Student: The target is an ASCH domain-containing protein from Pseudomonas.

Target sequence: MKALSIRQPWAWLVANGHKDIENRDWATNFRGRFLVHASKGMTREEYEEARDYAARNGVTIPAPHELERGGIVGKASIIGCVYDSDSPWFFGKYGFELSDARPLPFQPMKGQLGFFEVEAAP

Starting binder: QSELERLLEIAERQYSIFRRRARRLKKRAHANGGKDDAENKKIDVLVAIVWMYRKLIYKLEAALQ

The two are predicted to dock like this:
Amino acid sequence: MKALSIRQPWAWLVANGHKDIENRDWATNFRGRFLVHASKGMTREEYEEARDYAARNGVTIPAPHELERGGIVGKASIIGCVYDSDSPWFFGKYGFELSDARPLPFQPMKGQLGFFEVEAAP
Amino acid sequence: QSELERLLEIAERQYSIFRRRARRLKKRAHANGGKDDAENKKIDVLVAIVWMYRKLIYKLEAALQ
């Protein structure tokens, strides 16, 4: 199954169905289920900006120590790819439209750039 | 205060302008196969400006309550 690495706390927002667009510098024709991989890196500044932005959009994110990083944290579906959207979660060059998000038990795993294959899908 | 409200109005106008510019360039770049490096760099700059104004708007709104 394909996986995509996303920085926290954005990965949590995707996996829990709050963030309906994933922002990328590249477009994709891929449609279907993928695993949400939470990247290892997160600075306090990145966390605080995302926390404040999520709060303005009605979402309270977990504390930094509650955010799992460096592994699989959920699954979702890519149902489209756009270069503009009225979604408050679209703020990049391209946006992958998401649906059917579900959190998963944390599975430690190294991430890769772009889509990567995971042999044991949860 | 009224100065914060004026800054918010300006930020919202700028956000809208830059977002429309970015959308037009992205549409053109998509039609052209996305291979023009100068055009892609302009898009990157516009996307960064749009995000900056979105964050500024939220900051100003918080200050105004």

Every structure and outcome here reflects a computed view of the interface, not a measurement.

Is predicted binding lower or higher after the binder replacement L7A?

Tutor: Neither; essentially the same. Position 7, on the binder's first helix, has no lasting contact with the target as either leucine or alanine. The starting design remains the running best.

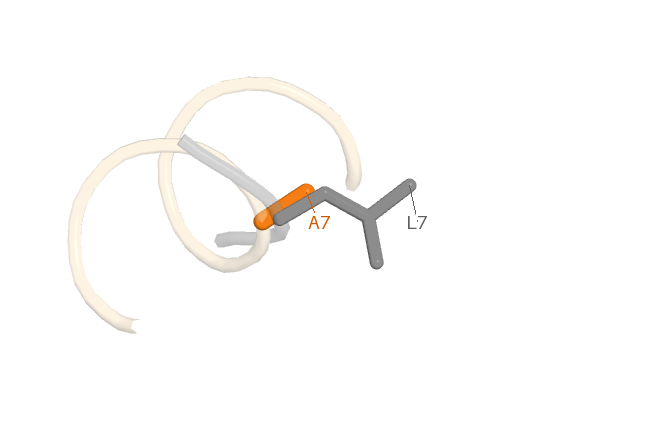
L7A, with no target residue near enough to draw; close-ups show the old side chain in gray, the new in orange and target residues in blue. Dashes in these pictures mark polar contacts in a single prediction; the description keeps to bonds found in a majority of the models.

Student: Tighter or looser binding after R19N?

Tutor: Looser, by prediction. The binder's Arg19 forms salt bridges with Asp84 and Asp86 in a target loop and hydrogen-bonds to the backbone of Ser85 between them. With asparagine, the binder cannot be placed reliably, probably because a short, neutral amide cannot replace arginine's reach and charge.

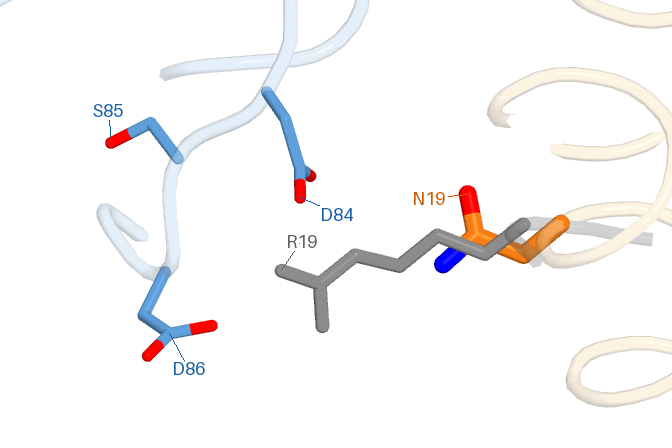
R19N beside the target's Asp84, Ser85 and Asp86.

Student: Is the R19F mutant better, worse or a tie?

Tutor: Far worse in predicted binding, with no dependable docking arrangement. Phenylalanine has bulk, but its ring offers the two target aspartates neither a positive charge nor a hydrogen-bond donor, which likely explains the loss.

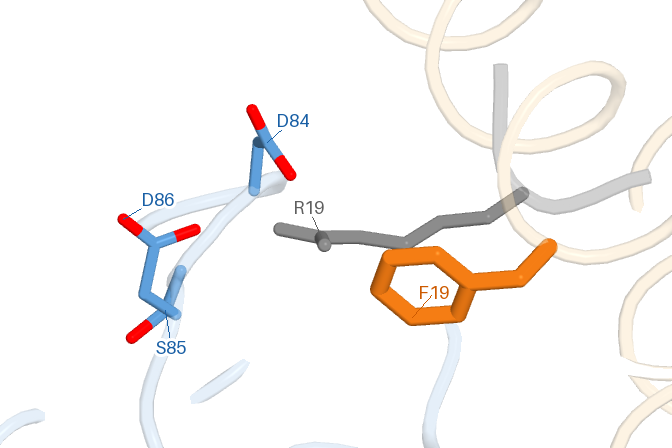
R19F with the target's Asp84, Ser85 and Asp86.

Student: Does R19P compromise recognition of the target?

Tutor: Yes, predicted recognition suffers severely, and the binder's placement is uncertain. Proline gives up arginine's interactions and may also distort the first helix. Three quite different replacements all lose, suggesting that the arginine itself matters, and it stays.

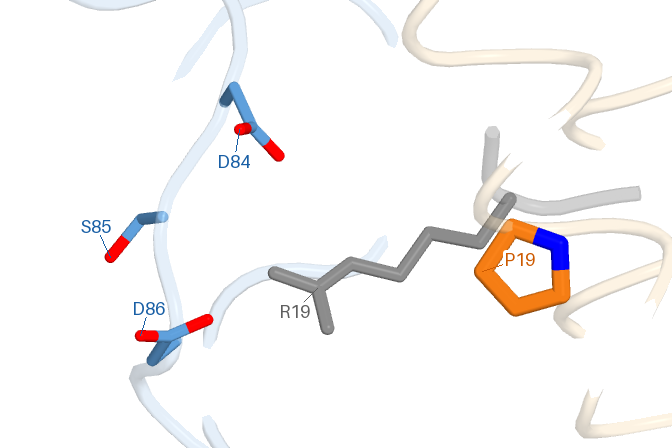
R19P next to the target's Asp84, Ser85 and Asp86.

Student: Is R28K positive, negative or null for affinity?

Tutor: Null, most likely, on the predictions. Neither side chain holds a contact with the target, and the charge is conserved. Elsewhere, the binder's Arg54 gains hydrogen bonds to the backbone of target Pro88 and Phe90, without evident benefit. The replacement is not kept.

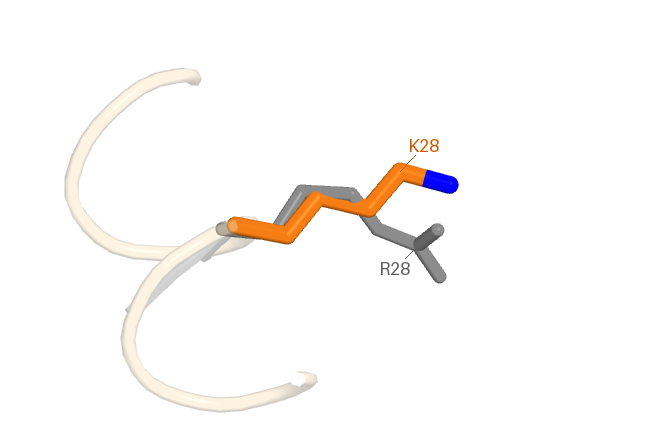
R28K, with no target residue close enough to show.

Student: Is the mutant with R19G, R23D and A62L a gain or a loss for binding?

Tutor: A large predicted loss, with no reliable complex. Glycine removes Arg19's salt bridges, while binder Arg23, which lies against target Asp84 and pairs with its charge, becomes an acid that would probably repel it. Binder Ala62 has no regular contact to lose. The arginines are the likely cause, though the three effects are not separated.

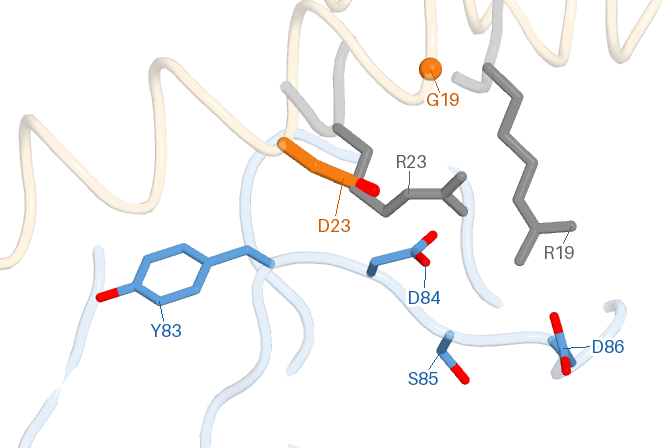
R23D and R19G near the target's Tyr83, Asp84, Ser85 and Asp86.

Student: Is binding lower or higher after L7A, E12Q and A48P together?

Tutor: Higher, as modelled, and this mutant becomes the running best. None of these positions steadily touches the target before or after. The binder's Lys55 newly packs against target Glu49, but the contacts do not really explain the gain. L7A alone is neutral, and the other two are not isolated, so this is no general endorsement of proline in a helix.

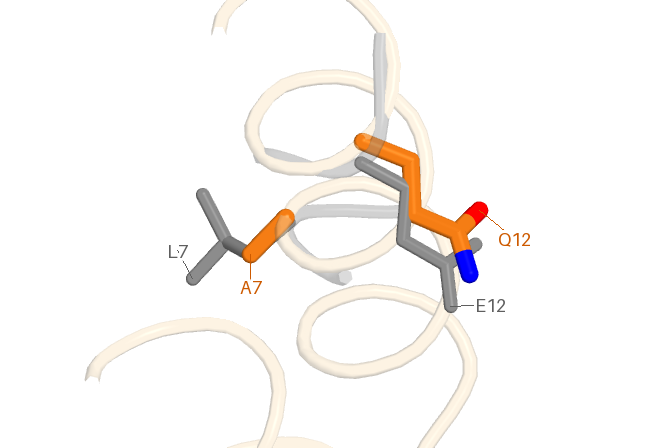
L7A and E12Q, with no target residue within drawing range.

Student: Tighter or looser after adding K26I, I43D and E61Q?

Tutor: Much looser in the prediction, with no trustworthy placement, so all are dropped. Binder Lys26 hydrogen-bonds to the backbone of target Tyr83, Gly92 and Lys93, which isoleucine's side chain cannot do. Binder Ile43 rests against target Lys93, and aspartate offers less nonpolar surface. Glutamine removes the charge that pairs binder Glu61 with target Arg56. Any of these could contribute.

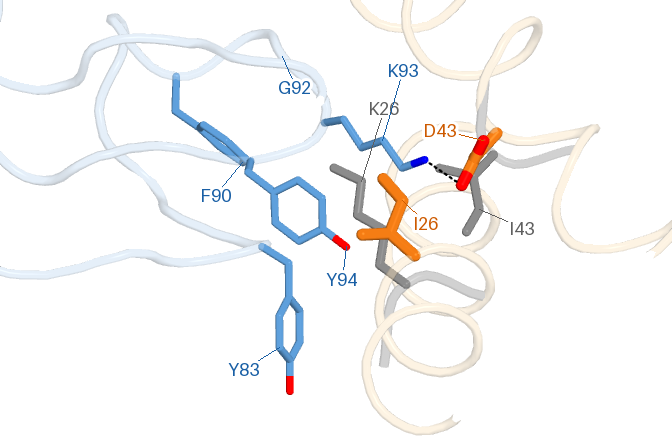
K26I and I43D with the target's Tyr83, Phe90, Gly92, Lys93 and Tyr94.

Student: Better, worse or a tie for V47Q?

Tutor: Far worse for computed binding, so valine stays. Both side chains lie against target Gly92 and Lys93, but other contacts shift. Binder Tyr58 loses target Asn57 and binder Lys55 stops packing against target Glu49, although binder Arg54 gains a hydrogen bond to the backbone of target Phe90. A longer, polar residue may fit this spot poorly and nudge the second helix.

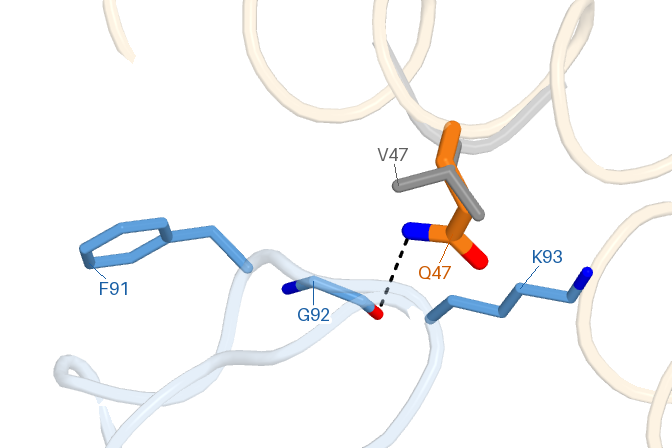
V47Q beside the target's Phe91, Gly92 and Lys93.

Student: Does Y58V compromise recognition?

Tutor: No, predicted recognition improves, and Y58V joins the running best. Tyrosine lies against target Tyr53, Arg56 and Asn57 and hydrogen-bonds to the last. Valine keeps only the packing with Tyr53 and Arg56. Perhaps a compact nonpolar group sits more comfortably against this target helix; the hydrogen bond appears dispensable.

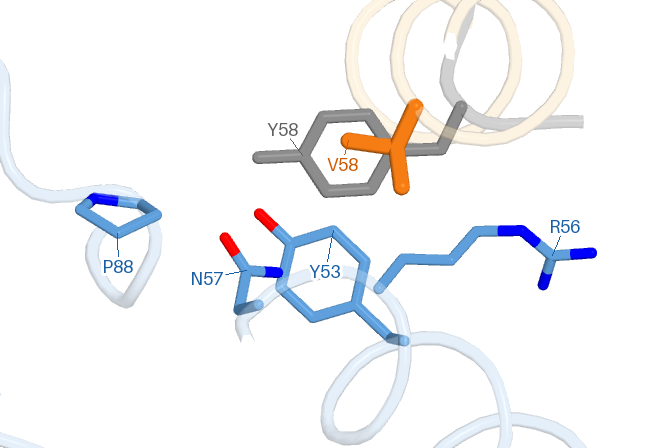
Y58V with the target's Tyr53, Arg56, Asn57 and Pro88.

Student: How does W51G rate for affinity: positive, negative or null?

Tutor: Most likely null, as computed. Binder Trp51 covers target Tyr53 and Phe91, whereas glycine only grazes Phe91. Binder Lys55 shifts its packing from target Glu49 onto both rings, which may compensate. Binder Arg54 also stops packing against Tyr53, and binder Lys59 comes near the similarly charged target Arg56. The running best keeps tryptophan.

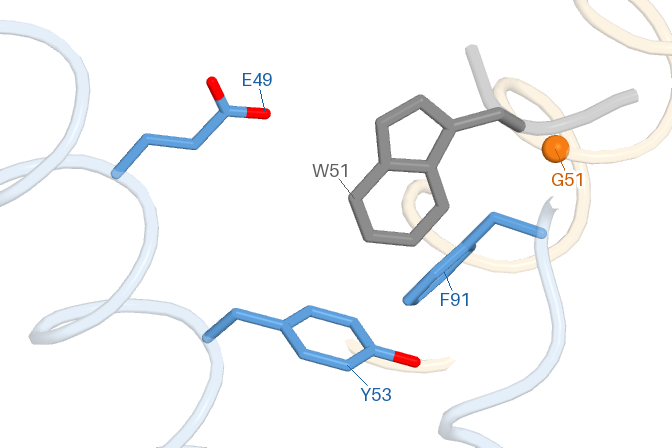
W51G near the target's Glu49, Tyr53 and Phe91.

Student: Are R23K, K26A and W51L together a gain or a loss?

Tutor: Seemingly a heavy loss, with no convincing bound arrangement predicted, so none is kept. Lysine preserves the charge facing target Asp84, and leucine shrinks a side chain at a position that tolerates even glycine. Suspicion therefore falls on losing binder Lys26's hydrogen bonds to the target backbone, although K26A is not tested alone.

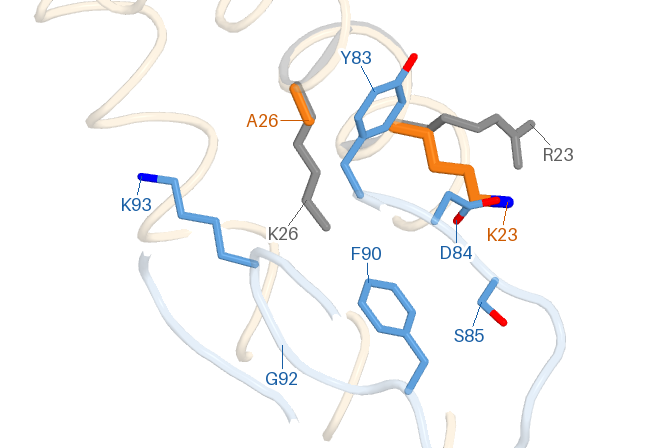
K26A and R23K laid onto the earlier design's pose, with the target's Tyr83, Asp84, Ser85, Phe90, Gly92 and Lys93.

Student: Is binding lower or higher after R54L?

Tutor: Predicted binding is higher, making this the running best. Leucine gives up arginine's hydrogen bond to target Tyr53 but still packs there, and a nonpolar neighbor plausibly suits that ring. Binder Trp51 now reaches target Trp10, and binder Val58 reaches target Asp52. In exchange, binder Arg19 loses its bonds to target Asp84 and Ser85, and binder Lys27 eases off target Tyr83.

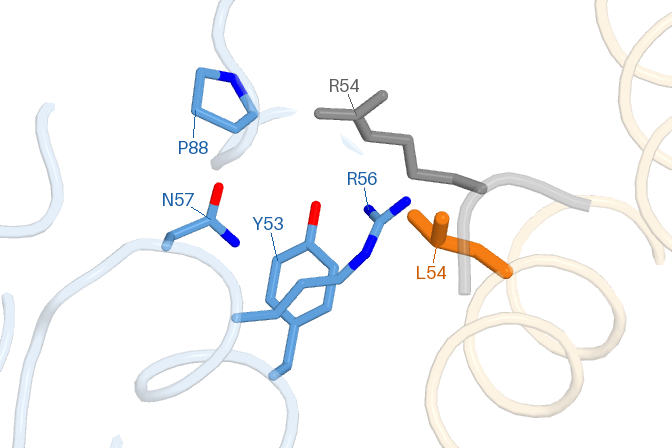
R54L beside the target's Tyr53, Arg56, Asn57 and Pro88.

Student: Tighter or looser with A22L, K27R and A62V?

Tutor: Tighter, by prediction, and all three carry forward. Binder position 22 still has no persistent contact, and Arg27 only brushes target Tyr83, like the lysine it replaces. Binder Val62 adds packing against target Asp52, while binder Lys59 and Glu61 settle against target Glu49 and Arg56, respectively. A snugger end to the second helix may be the reason, but no single replacement can be credited.

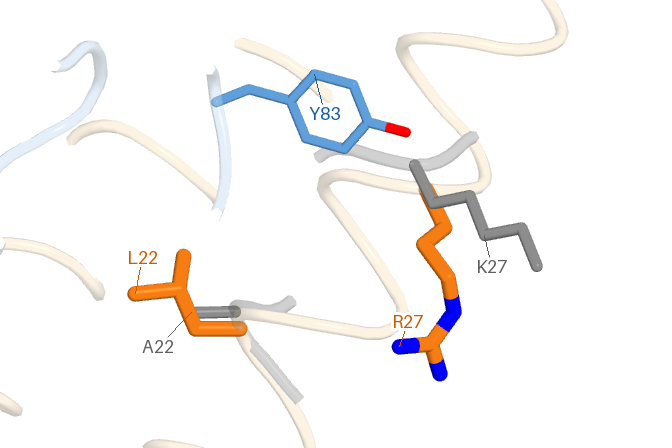
K27R and A22L with the target's Tyr83.

Student: Which tag fits V62L: better, worse or tie?

Tutor: A tie in modelled binding, so valine remains. Leucine also rests against target Asp52, while binder Lys59 loses its salt bridges to target Glu45 and Glu49 and its packing against the latter. The extra bulk brings no net benefit, and those bridges may not be essential.

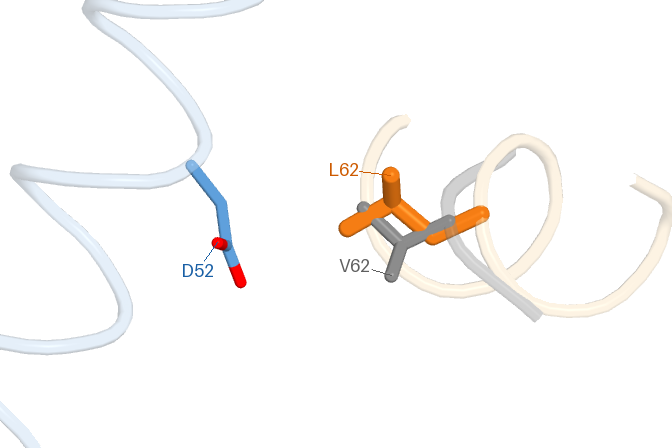
V62L next to the target's Asp52.

Student: Does W51F compromise recognition?

Tutor: No, predicted recognition is essentially unaffected. Tryptophan touches target Trp10, Tyr53 and Phe91, while phenylalanine keeps only Phe91. Binder Leu54 also picks up Phe91, and binder Lys55 loses its packing against target Glu49. As with glycine, a neighbor may take up the slack. The running best is unchanged.

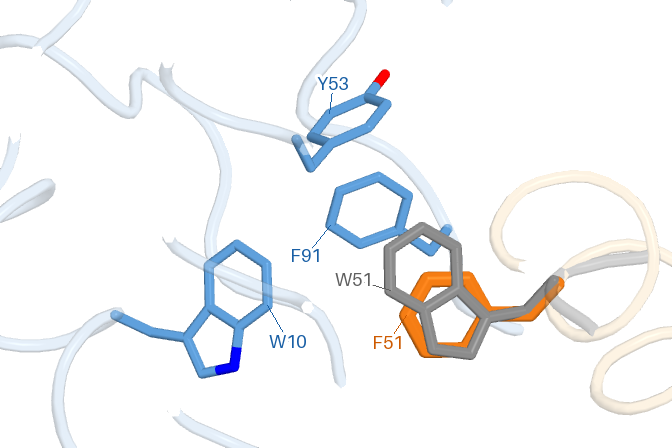
W51F with the target's Trp10, Tyr53 and Phe91.

Student: Is the mutant with K26E, I57V and E61L a gain or a loss?

Tutor: A large loss is predicted, and the binder finds no reliable position. Glutamate at 26 puts a negative charge where lysine donates hydrogen bonds to the target backbone. E61L removes the salt bridge to target Arg56, which binder Ile57 only skims. Every mutant lacking Lys26 fares badly, though each carries other replacements too.

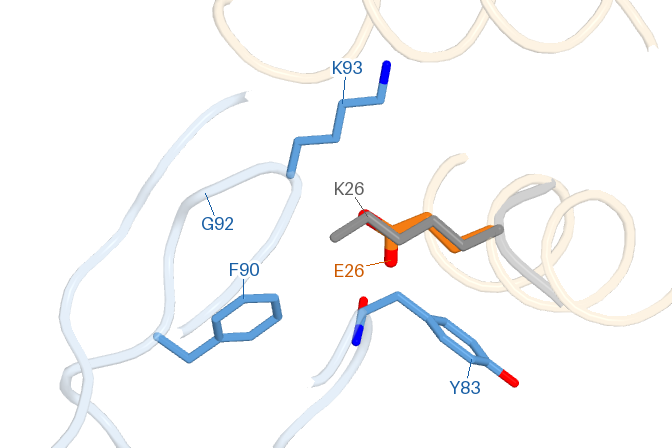
K26E laid onto the earlier design's pose, with the target's Tyr83, Phe90, Gly92 and Lys93.

Student: Which design is best overall?

Tutor: The one carrying L7A, E12Q, A22L, K27R, A48P, R54L, Y58V and A62V. It is predicted to bind far better than the start, with a confidently modelled interface.

Final binder: QSELERALEIAQRQYSIFRRRLRRLKRRAHANGGKDDAENKKIDVLVPIVWMYLKLIVKLEVALQ

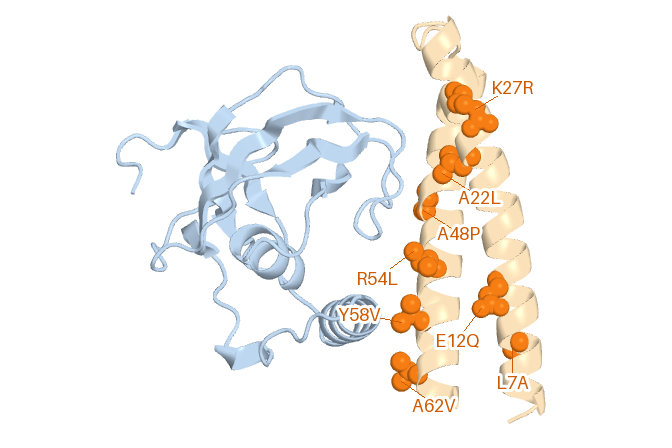
The final complex, with the target in pale blue, the binder in pale orange and side chains that differ from the start as orange spheres.

Student: What does this target want from a binder?

Tutor: Against the target's loops, the predictions favor long, positive side chains on the first helix: Arg19 for target Asp86, Arg23 for target Asp84, and Lys26 for the backbone of target Tyr83, Gly92 and Lys93. Only Arg19 is tested alone. Around them, binder His30 lies against target Tyr83, binder Ile43 and Asp44 give target Lys93 packing and an opposite charge, and the small, nonpolar binder Val47 sits against target Gly92 and Lys93.

Against the target's helix, they favor modest nonpolar side chains, with binder Leu54, Val58 and Val62 covering target Tyr53 and Asp52. Complementary charges flank these: binder Lys55 and Lys59 face the target's Glu45 and Glu49 patch, and binder Glu61 pairs with target Arg56. Binder position 51 is tolerant despite its aromatic contacts.

The predictions argue against stripping or reversing the positive charges that face the loops, and against a longer, polar residue like glutamine at binder position 47. At 54 and 58, they favor compact packing even at the cost of a hydrogen bond.